Scientist: The target is a GrxA family glutaredoxin: MKVVIYGKDQCVFCKRAKQLVEERDVDNEYIDIIETGLGKEGLEKIVGGPVTSVPQIFVDDVHVGGYTDLVSYLNKPNKPEVEE

The starting antibody Fv, numbered sequentially along each chain, is: VH: EVQLVESGGGLVQPGGSLRLSCAASGFTFSDYDMNWVRQAPGKGLEWVGEILKGGYGVTTHYAESVKGRFTISRDDSKNSLYLQMNSLKTEDTAVYYCARIDRWDDFDPNGRHGLDPWGQGTTVTVSS VL: DIVMTQTPLSLSVTPGQPASISCKSSQSLQLGSDYAVLNWVLQKPGQSPQRLIYEASNRDSGVPDRFSGSGSGTDFTLKISRVEAEDVGVYYCMQYLFGVTFGQGTKLEIK

Structure prediction before any mutation:
């Protein structure tokens, strides 16, 4: 399993996503859309639709969404252990 | 005007349960992460937990002091945030605030960050 | 958890004099070179908390320019150039990078 995170520097959830994949010891790549010159428009081409936020996250080349979607993906099948 | 209004506070015995509500208005509730913060009498602010915006999944995080006893939920169709408190202890006595994480849209130049606004608070007293 | 430490915990200030509050975090709150995930929050007597400063140095709408925030990394400061009676209350720093953590609070009083 490999996680690819598209993000930028000024982004709390980009840092949370990066920390999450490192804590879970998951193969990952972080792509900064500003430093690479990709920008919003380039990311929209990769996602295949409008983008209003970062991060945009792919797992094994499948777009899963943003940070909350990554959390949900990584917590399967441990869903019932939600901190109550 | 952006507003948050808490309700449901009251007096409850140790070991009891109570459910707090937070009614939101003046903004698109479903676009925002929400938080509960509490303040014991004469003490400082203590984070209780968060619930993130999302479609079909629920992502919550809790302070260690309440983990396993408190559950945060939201109903986006009613613009409402909830805190279910079980197994209450005397140290849970506090004023409880709901607060919005001001949205960061990485492509919205008007975004501001942090907890804003805060509600007026609702008081929970856990006493024999 | 990120621990936030405020000093002093209490200030008693003559009106018109300056005040300064320090906040230190147990780890860096920096995102890139330009952004710190730090707010200052004011709770006036009998009121709910309200955001005062966001991103370490930006005043929220309606906050007088006598308030200024500064700092980066792990060290942050809130200054009031001339304290007024309406400034009394408890000032908290807070971070929201990983969970939310508040400092202990600094109570500002007029003497």
């Amino acid at each position: 399993m490999k996680v690819v995170i598209y993000g930028k520097d000024q982004c709390v959830f980009c840092k949370r996503a990066k920390q999450l994949v490192e804590e879970r010891d998951v193969d990952n790549e972080y792509i900064d859309i500003i430093e690479t010159g990709l920008g919003k428009e380039g990311l929209e081409k990769i996602v295949g639709g409008p983008v209003t936020s970062v991060p945009q996250i792919f797992v094994d080349d499948v777009h899963v969404g943003g940070y909350t979607d990554l959390v949900s993906y990584l917590n399967k099948p441990n869903k019932p252990e939600v901190e109550e | 005007e952006v507003q948050l209004v808490e309700s449901g506070g009251g007096l409850v015995q140790p070991g009891g349960s109570l459910r707090l509500s937070c009614a939101a208005s003046g903004f698109t509730f479903s676009d925002y992460d929400m938080n509960w913060v509490r303040q014991a009498p004469g003490k400082g602010l203590e984070w209780v937990g968060e619930i993130l915006k999302g479609g079909y999944g629920v992502t919550t995080h809790y302070a260690e002091s309440v983990k396993g006893r408190f559950t945060i939920s939201r109903d986006d169709s009613k613009n409402s945030l909830y805190l279910q408190m079980n197994s209450l202890k005397t140290e849970d006595t506090a004023v409880y605030y709901c607060a919005r994480i001001d949205r960061w849209d990485d492509f919205d130049p008007n975004g501001r960050h942090g907890l804003d606004p805060w509600g007026q608070g609702t008081t929970v007293t856990v006493s024999s | 958890d990120i621990v936030m430490t405020q000093t002093p915990l209490s200030l008693s200030v003559t009106p018109g004099q300056p005040a300064s509050i320090s906040c230190k975090s147990s780890q860096s709150l920096q995102l890139g070179s330009d952004y710190a995930v730090l707010n200052w929050v004011l709770q006036k007597p009998g009121q709910s908390p309200q955001r005062l400063i966001y991103e370490a140095s930006n005043r929220d709408s309606g906050v007088p320019d006598r308030f200024s925030g500064s700092g980066s990394g792990t060290d942050f400061t809130l200054k009031i150039s001339r304290v007024e009676a309406e400034d009394v209350g408890v000032y908290y720093c807070m971070q929201y990078l990983f969970g939310v953590t508040f400092g202990q609070g600094t109570k500002l009083e007029i003497k």

Colleague: All structures and binding effects here are computed predictions, presumably reasonable guesses, rather than measurements.

Scientist: VL L31 touches target C11, V12 and K15; VL L97 touches K15 and R16; VL G99 grazes R16; VH W104 lacks steady contact. Does VH W104T with VL L31W/L97I/G99T improve predicted binding?

Colleague: No, it makes it worse. No reliable pose emerges, and no single swap can be blamed.

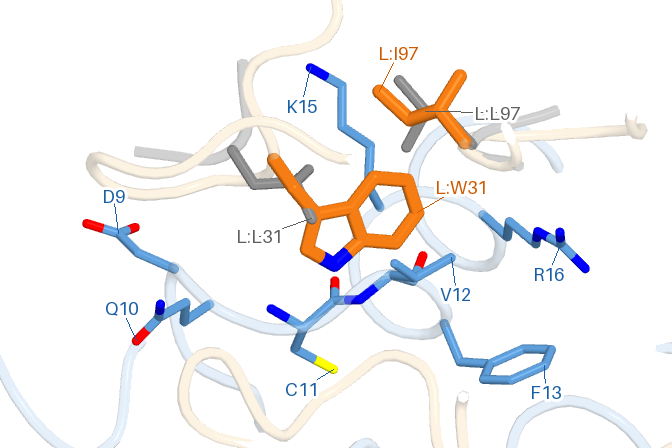
VL L31W/L97I overlaid on the earlier pose near target V12, K15 and R16, with old side chains gray, new ones orange and the target blue. Throughout, dashed lines are the polar contacts of just the one model drawn; the discussion ignores those that don't recur across predictions.

Scientist: VH E50 forms a salt bridge with target R16. Does E50R reduce predicted affinity?

Colleague: Yes, it reduces it. The pose is uncertain, but two facing arginines probably repel.

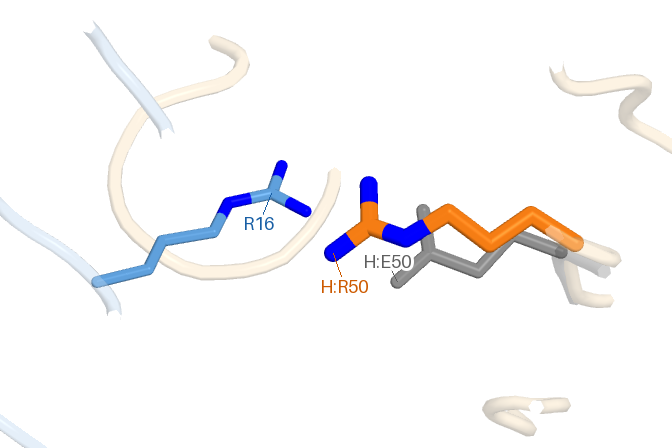
VH E50R overlaid on the earlier pose beside target R16.

Scientist: VH F107 nestles among target I33, K40 and V51 through V54. Tell me whether F107H tends to improve or spoil binding.

Colleague: It's predicted to spoil it, leaving no dependable pose. Smaller, more polar histidine may suit that partly greasy patch poorly.

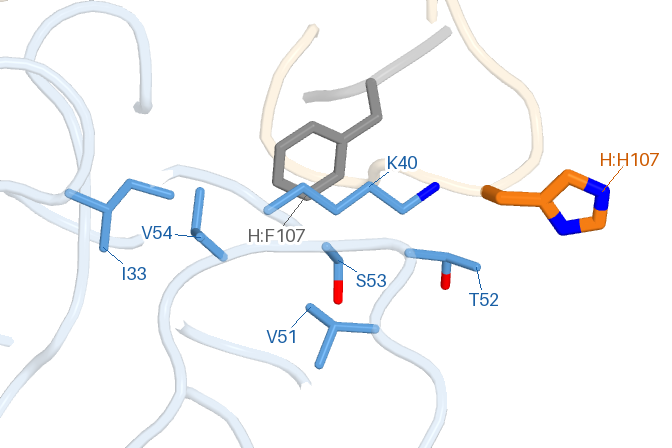
VH F107H overlaid on the earlier pose near target I33, K40 and V54.

Scientist: VH G55 has no stable contact. Does G55L improve predicted binding?

Colleague: Yes, greatly, and this candidate becomes the working design. Leucine rests against target G65 and D69, and its backbone hydrogen-bonds to D69, probably anchoring CDR-H2.

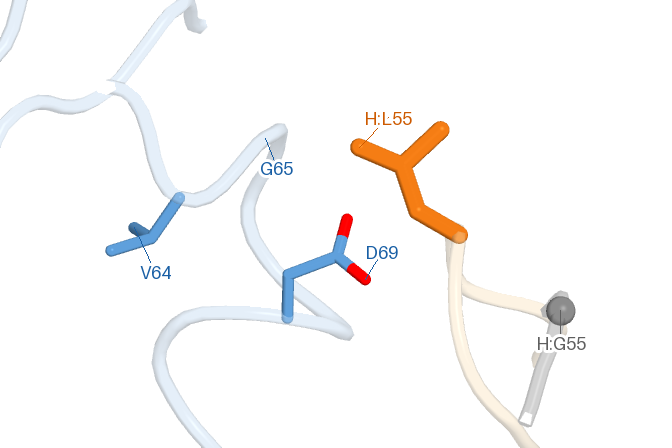
VH G55L near target G65 and D69, with the old binder overlaid on the new pose.

Scientist: VH G57 also lacks a steady partner. Does G57S reduce predicted affinity?

Colleague: No, it raises it, so the swap stays. Serine hydrogen-bonds to target D69 through both backbone and side chain, while VH Y56 gains contact with V64 and D69. That apparently outweighs losing VH E50's salt bridge and some VH L52 packing.

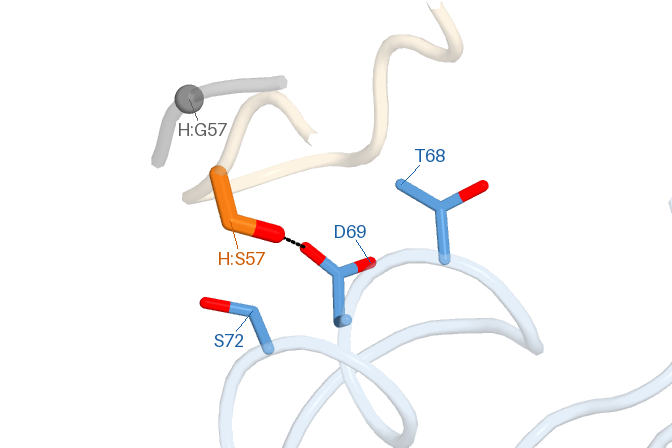
VH G57S beside target T68, D69 and S72.

Scientist: Besides those Y56 contacts, VH T59 touches target T68, V71 and S72. Does VH Y56Q/T59Y help or spoil binding?

Colleague: It's predicted to spoil it badly, with no trustworthy pose. Losing one ring or crowding the target helix with another could be responsible.

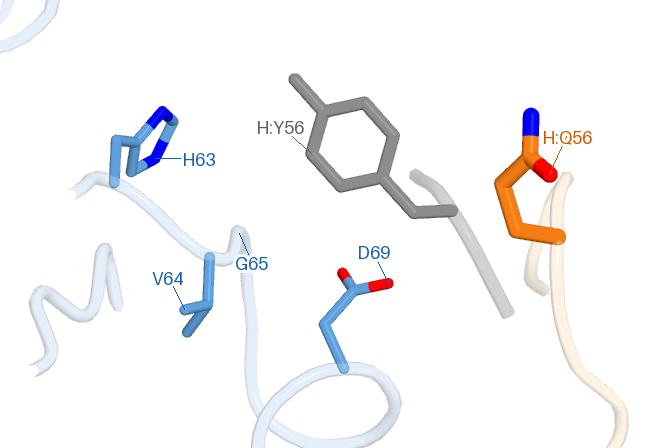
VH Y56Q near target V64 and D69.

Scientist: VH L55 and Y56 touch target G65 and V64 respectively, and both backbones bond to D69. Does L55P/Y56G improve predicted binding?

Colleague: No, it makes it far worse. Both now merely brush the target, and VH S57 loses its backbone bond. Proline lacks an amide hydrogen and glycine a side chain, which likely loosens the loop's grip.

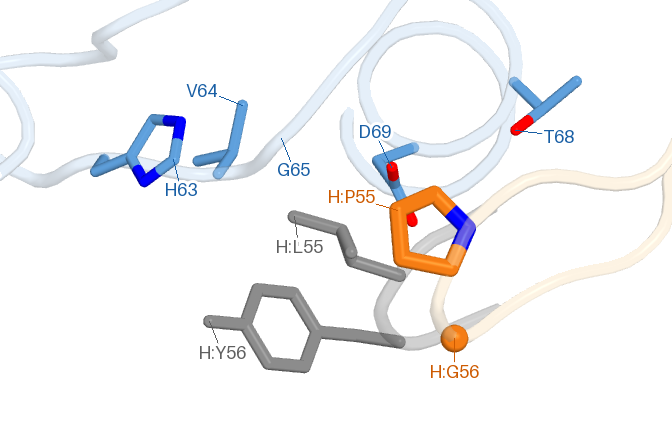
VH L55P/Y56G near target V64, G65 and D69.

Scientist: VH R103 has no lasting contact. Does R103I reduce predicted affinity?

Colleague: Yes, sharply. Isoleucine reaches target F13, but CDR-H2 loses contacts with V64, T68 and D69. In this setting, the gain may shift the binder unfavorably.

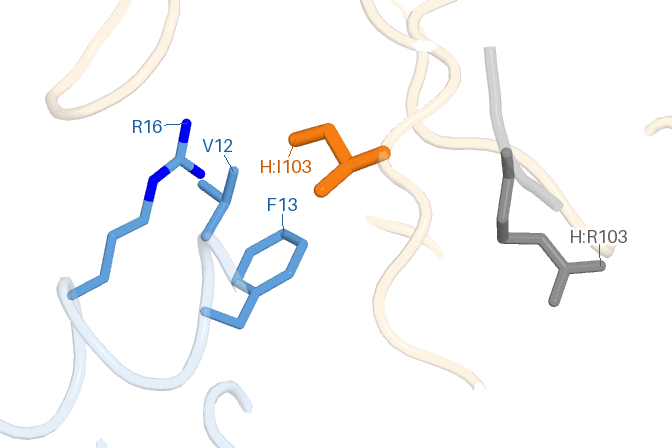
VH R103I near target V12 and F13, with the old binder overlaid on the new pose.

Scientist: VH D33 grazes target F13. Would D33M tend to improve or spoil binding?

Colleague: It's expected to spoil it severely. Methionine lies against F13 and the VH E50 salt bridge returns, while VH T59 leaves target T68. These contacts don't explain so large a drop.

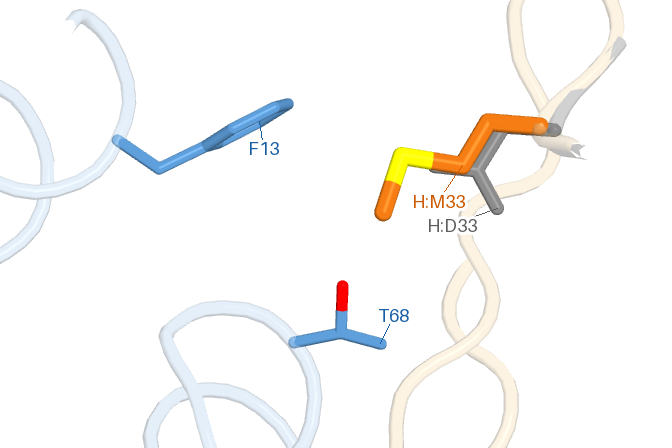
VH D33M near target F13 and T68.

Scientist: VH K53 brushes target T68, and VH R112 has no regular partner. Does K53I/R112Y improve predicted binding?

Colleague: Yes, and both join the working design. I53 still only brushes T68, but Y112 covers target V12 and F13, and VH R103 bonds to the V54 backbone. Burying that hydrophobic patch plausibly helps, though neither swap is isolated.

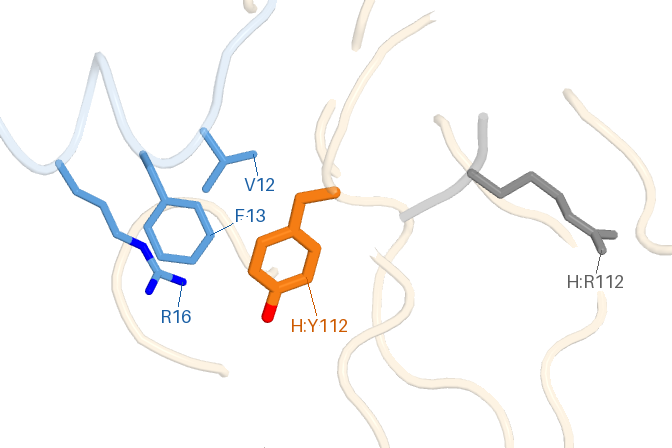
VH R112Y near target V12 and F13, with the old binder overlaid on the new pose.

Scientist: VH I53 skims target T68, and VH S57 bonds to D69. Does I53Q/S57R reduce predicted affinity?

Colleague: Yes, greatly. Glutamine still skims T68. Arginine keeps the backbone bond but loses serine's side-chain bond and approaches target K76, so repulsion may contribute.

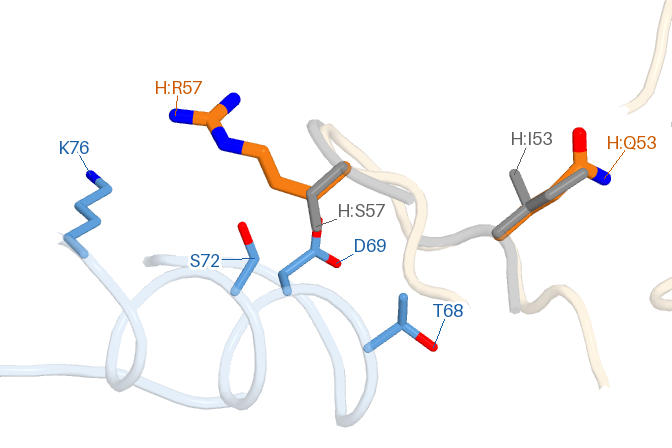
VH I53Q/S57R near target T68, D69 and K76.

Scientist: VH D108 makes no steady contact. Does D108E help or hurt predicted binding?

Colleague: It seems to do neither, and isn't kept. The longer acid only just reaches target K8, probably too loosely to matter.

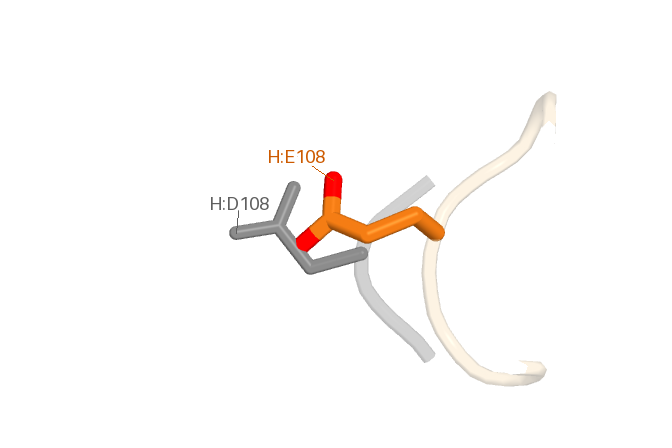
VH D108E, with no target residue close enough to draw.

Scientist: VH R103 now touches target F13 and V54, VH D108 and H113 lack stable contacts, and VL L31 meets C11, V12 and K15. Does VH R103I/D108E/H113G with VL L31V improve predicted binding?

Colleague: Yes, and all four carry forward. I103 sits on target V12 and F13, and V31 adds Q10. VH D105 gains C11 and V12, while VH D106 loses its hold on T52 through V54. R103I alone hurt earlier, so its effect probably depends on its neighbors.

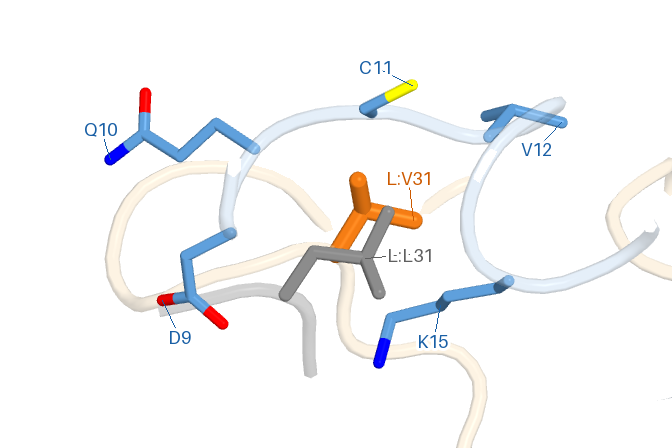
VL L31V beside target Q10, V12 and K15.

Scientist: VL S33 grazes target D9 and Q10. Does S33N reduce predicted affinity?

Colleague: No, it leaves it about as is, so serine stays. Asparagine remains peripheral, and a new backbone bond between VL G32 and target D9 brings no evident benefit.

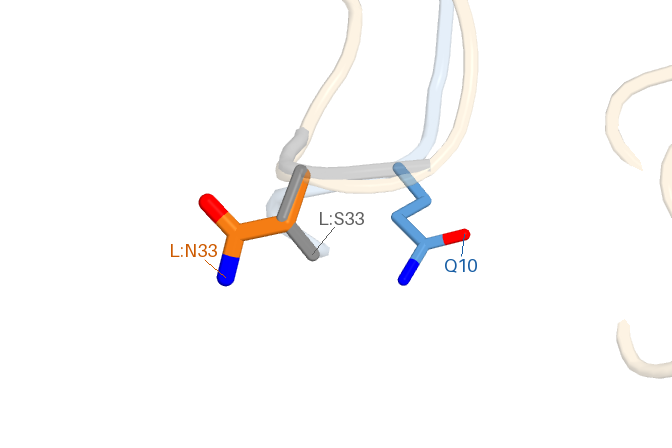
VL S33N near target Q10.

Scientist: VH F107 still contacts target I33, K40 and V51 through V54. Tell me whether F107T improves or spoils binding.

Colleague: It's predicted to spoil it badly. Threonine loses V51 and V54, and nearby loop residues release target Q10 and V12. As with histidine, the site seems to prefer a large nonpolar ring.

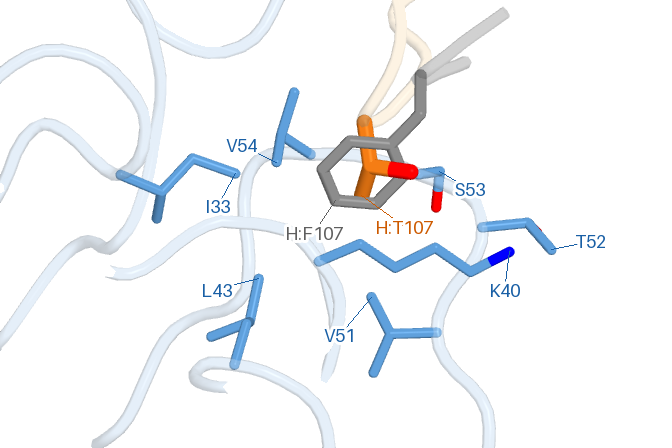
VH F107T among target I33, K40, V51 and V54.

Scientist: VH Y56 lies against target V64, G65 and D69, its backbone bonded to D69. Does Y56F improve predicted binding?

Colleague: No, it's roughly neutral, and tyrosine stays. Phenylalanine makes the same contacts, suggesting the hydroxyl is dispensable.

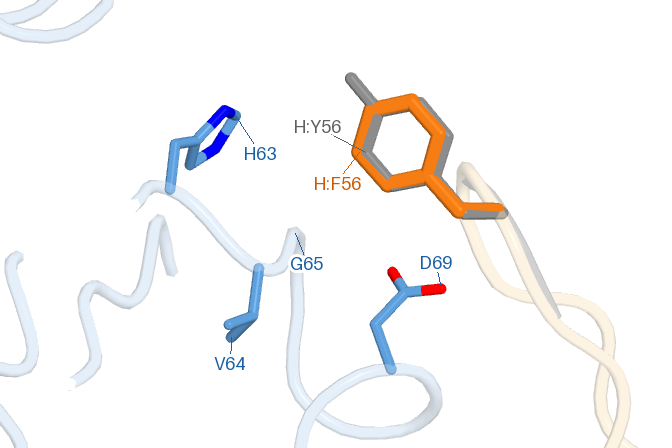
VH Y56F beside target V64, G65 and D69.

Scientist: Alongside that tyrosine, VL Q30 grazes target K15; VL G32 grazes D9, Q10 and K15; and VL L97 contacts V12, K15 and R16. Does VH Y56W with VL Q30N/G32D/L97Y reduce predicted affinity?

Colleague: Yes, steeply. W56 keeps only its backbone bond, N30 loses contact, and Y97 retains leucine's partners. D32 bonds to target Q10 but sits beside negatively charged D9. Lost packing and repulsion are both plausible causes.

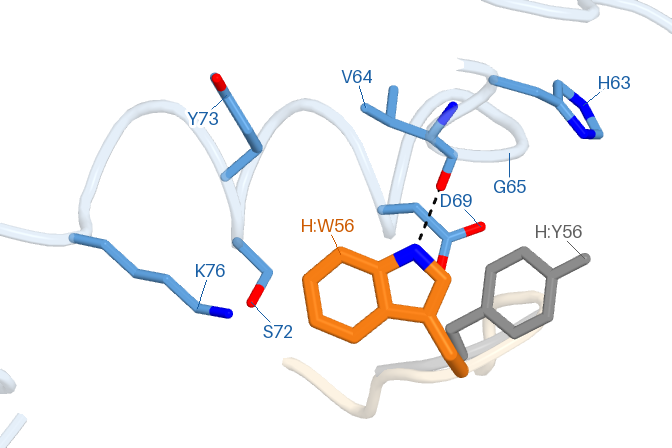
VH Y56W near target V64, D69 and Y73.

Scientist: VL V37 lightly touches target V12. Would V37Y tend to improve or spoil binding?

Colleague: It's expected to spoil it severely. Tyrosine presses against V12, while VH D105 loses contacts with target V12, F13 and V54. The bulk probably displaces CDR-H3.

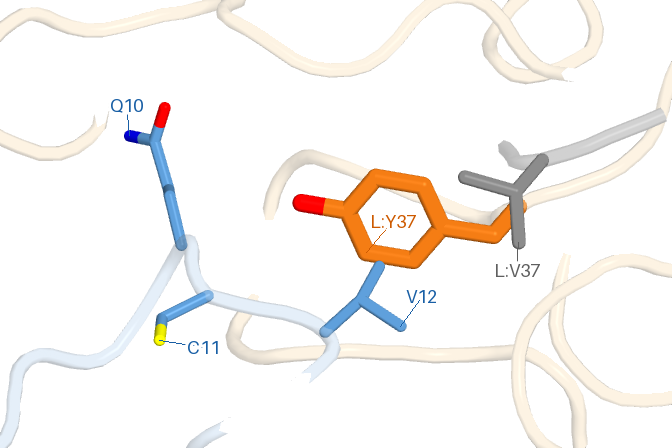
VL V37Y beside target Q10, C11 and V12.

Scientist: Which candidate is best overall?

Colleague: The working design with VH K53I/G55L/G57S/R103I/D108E/R112Y/H113G and VL L31V. Its modelled interface is confident, and its predicted binding is far better than at the start: VH: EVQLVESGGGLVQPGGSLRLSCAASGFTFSDYDMNWVRQAPGKGLEWVGEILIGLYSVTTHYAESVKGRFTISRDDSKNSLYLQMNSLKTEDTAVYYCARIDIWDDFEPNGYGGLDPWGQGTTVTVSS VL: DIVMTQTPLSLSVTPGQPASISCKSSQSLQVGSDYAVLNWVLQKPGQSPQRLIYEASNRDSGVPDRFSGSGSGTDFTLKISRVEAEDVGVYYCMQYLFGVTFGQGTKLEIK

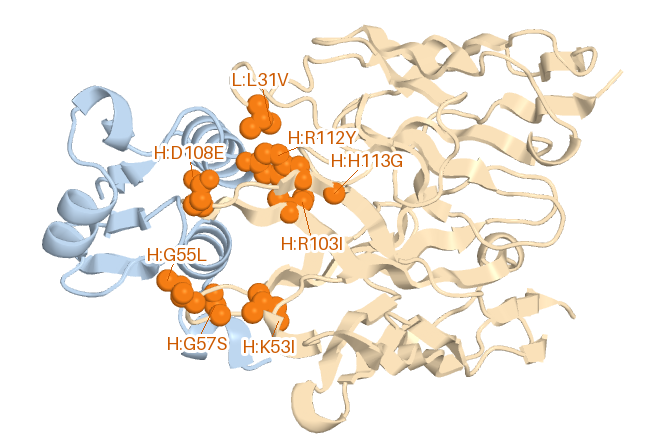
The final complex, with target pale blue, binder pale orange and changed side chains as orange spheres.

Scientist: What does this target want from a binder?

Colleague: The predictions favor a CDR-H2 backbone gripping target D69, with leucine at VH 55, tyrosine or phenylalanine at 56, and small, hydrogen-bonding serine at 57. They favor phenylalanine at VH 107 against target I33, V51 and V54. Hydrophobic cover for target V12 and F13 comes from VH I103 and Y112 and VL V31, though these are supported only in combinations. VL L97 and F98 hold target K15 and R16.

They argue against positive charge facing target R16 or K76, possibly negative charge beside D9, smaller polar residues at VH 107, bulk at VL 37, and new contacts that cost either heavy-chain loop its established grip.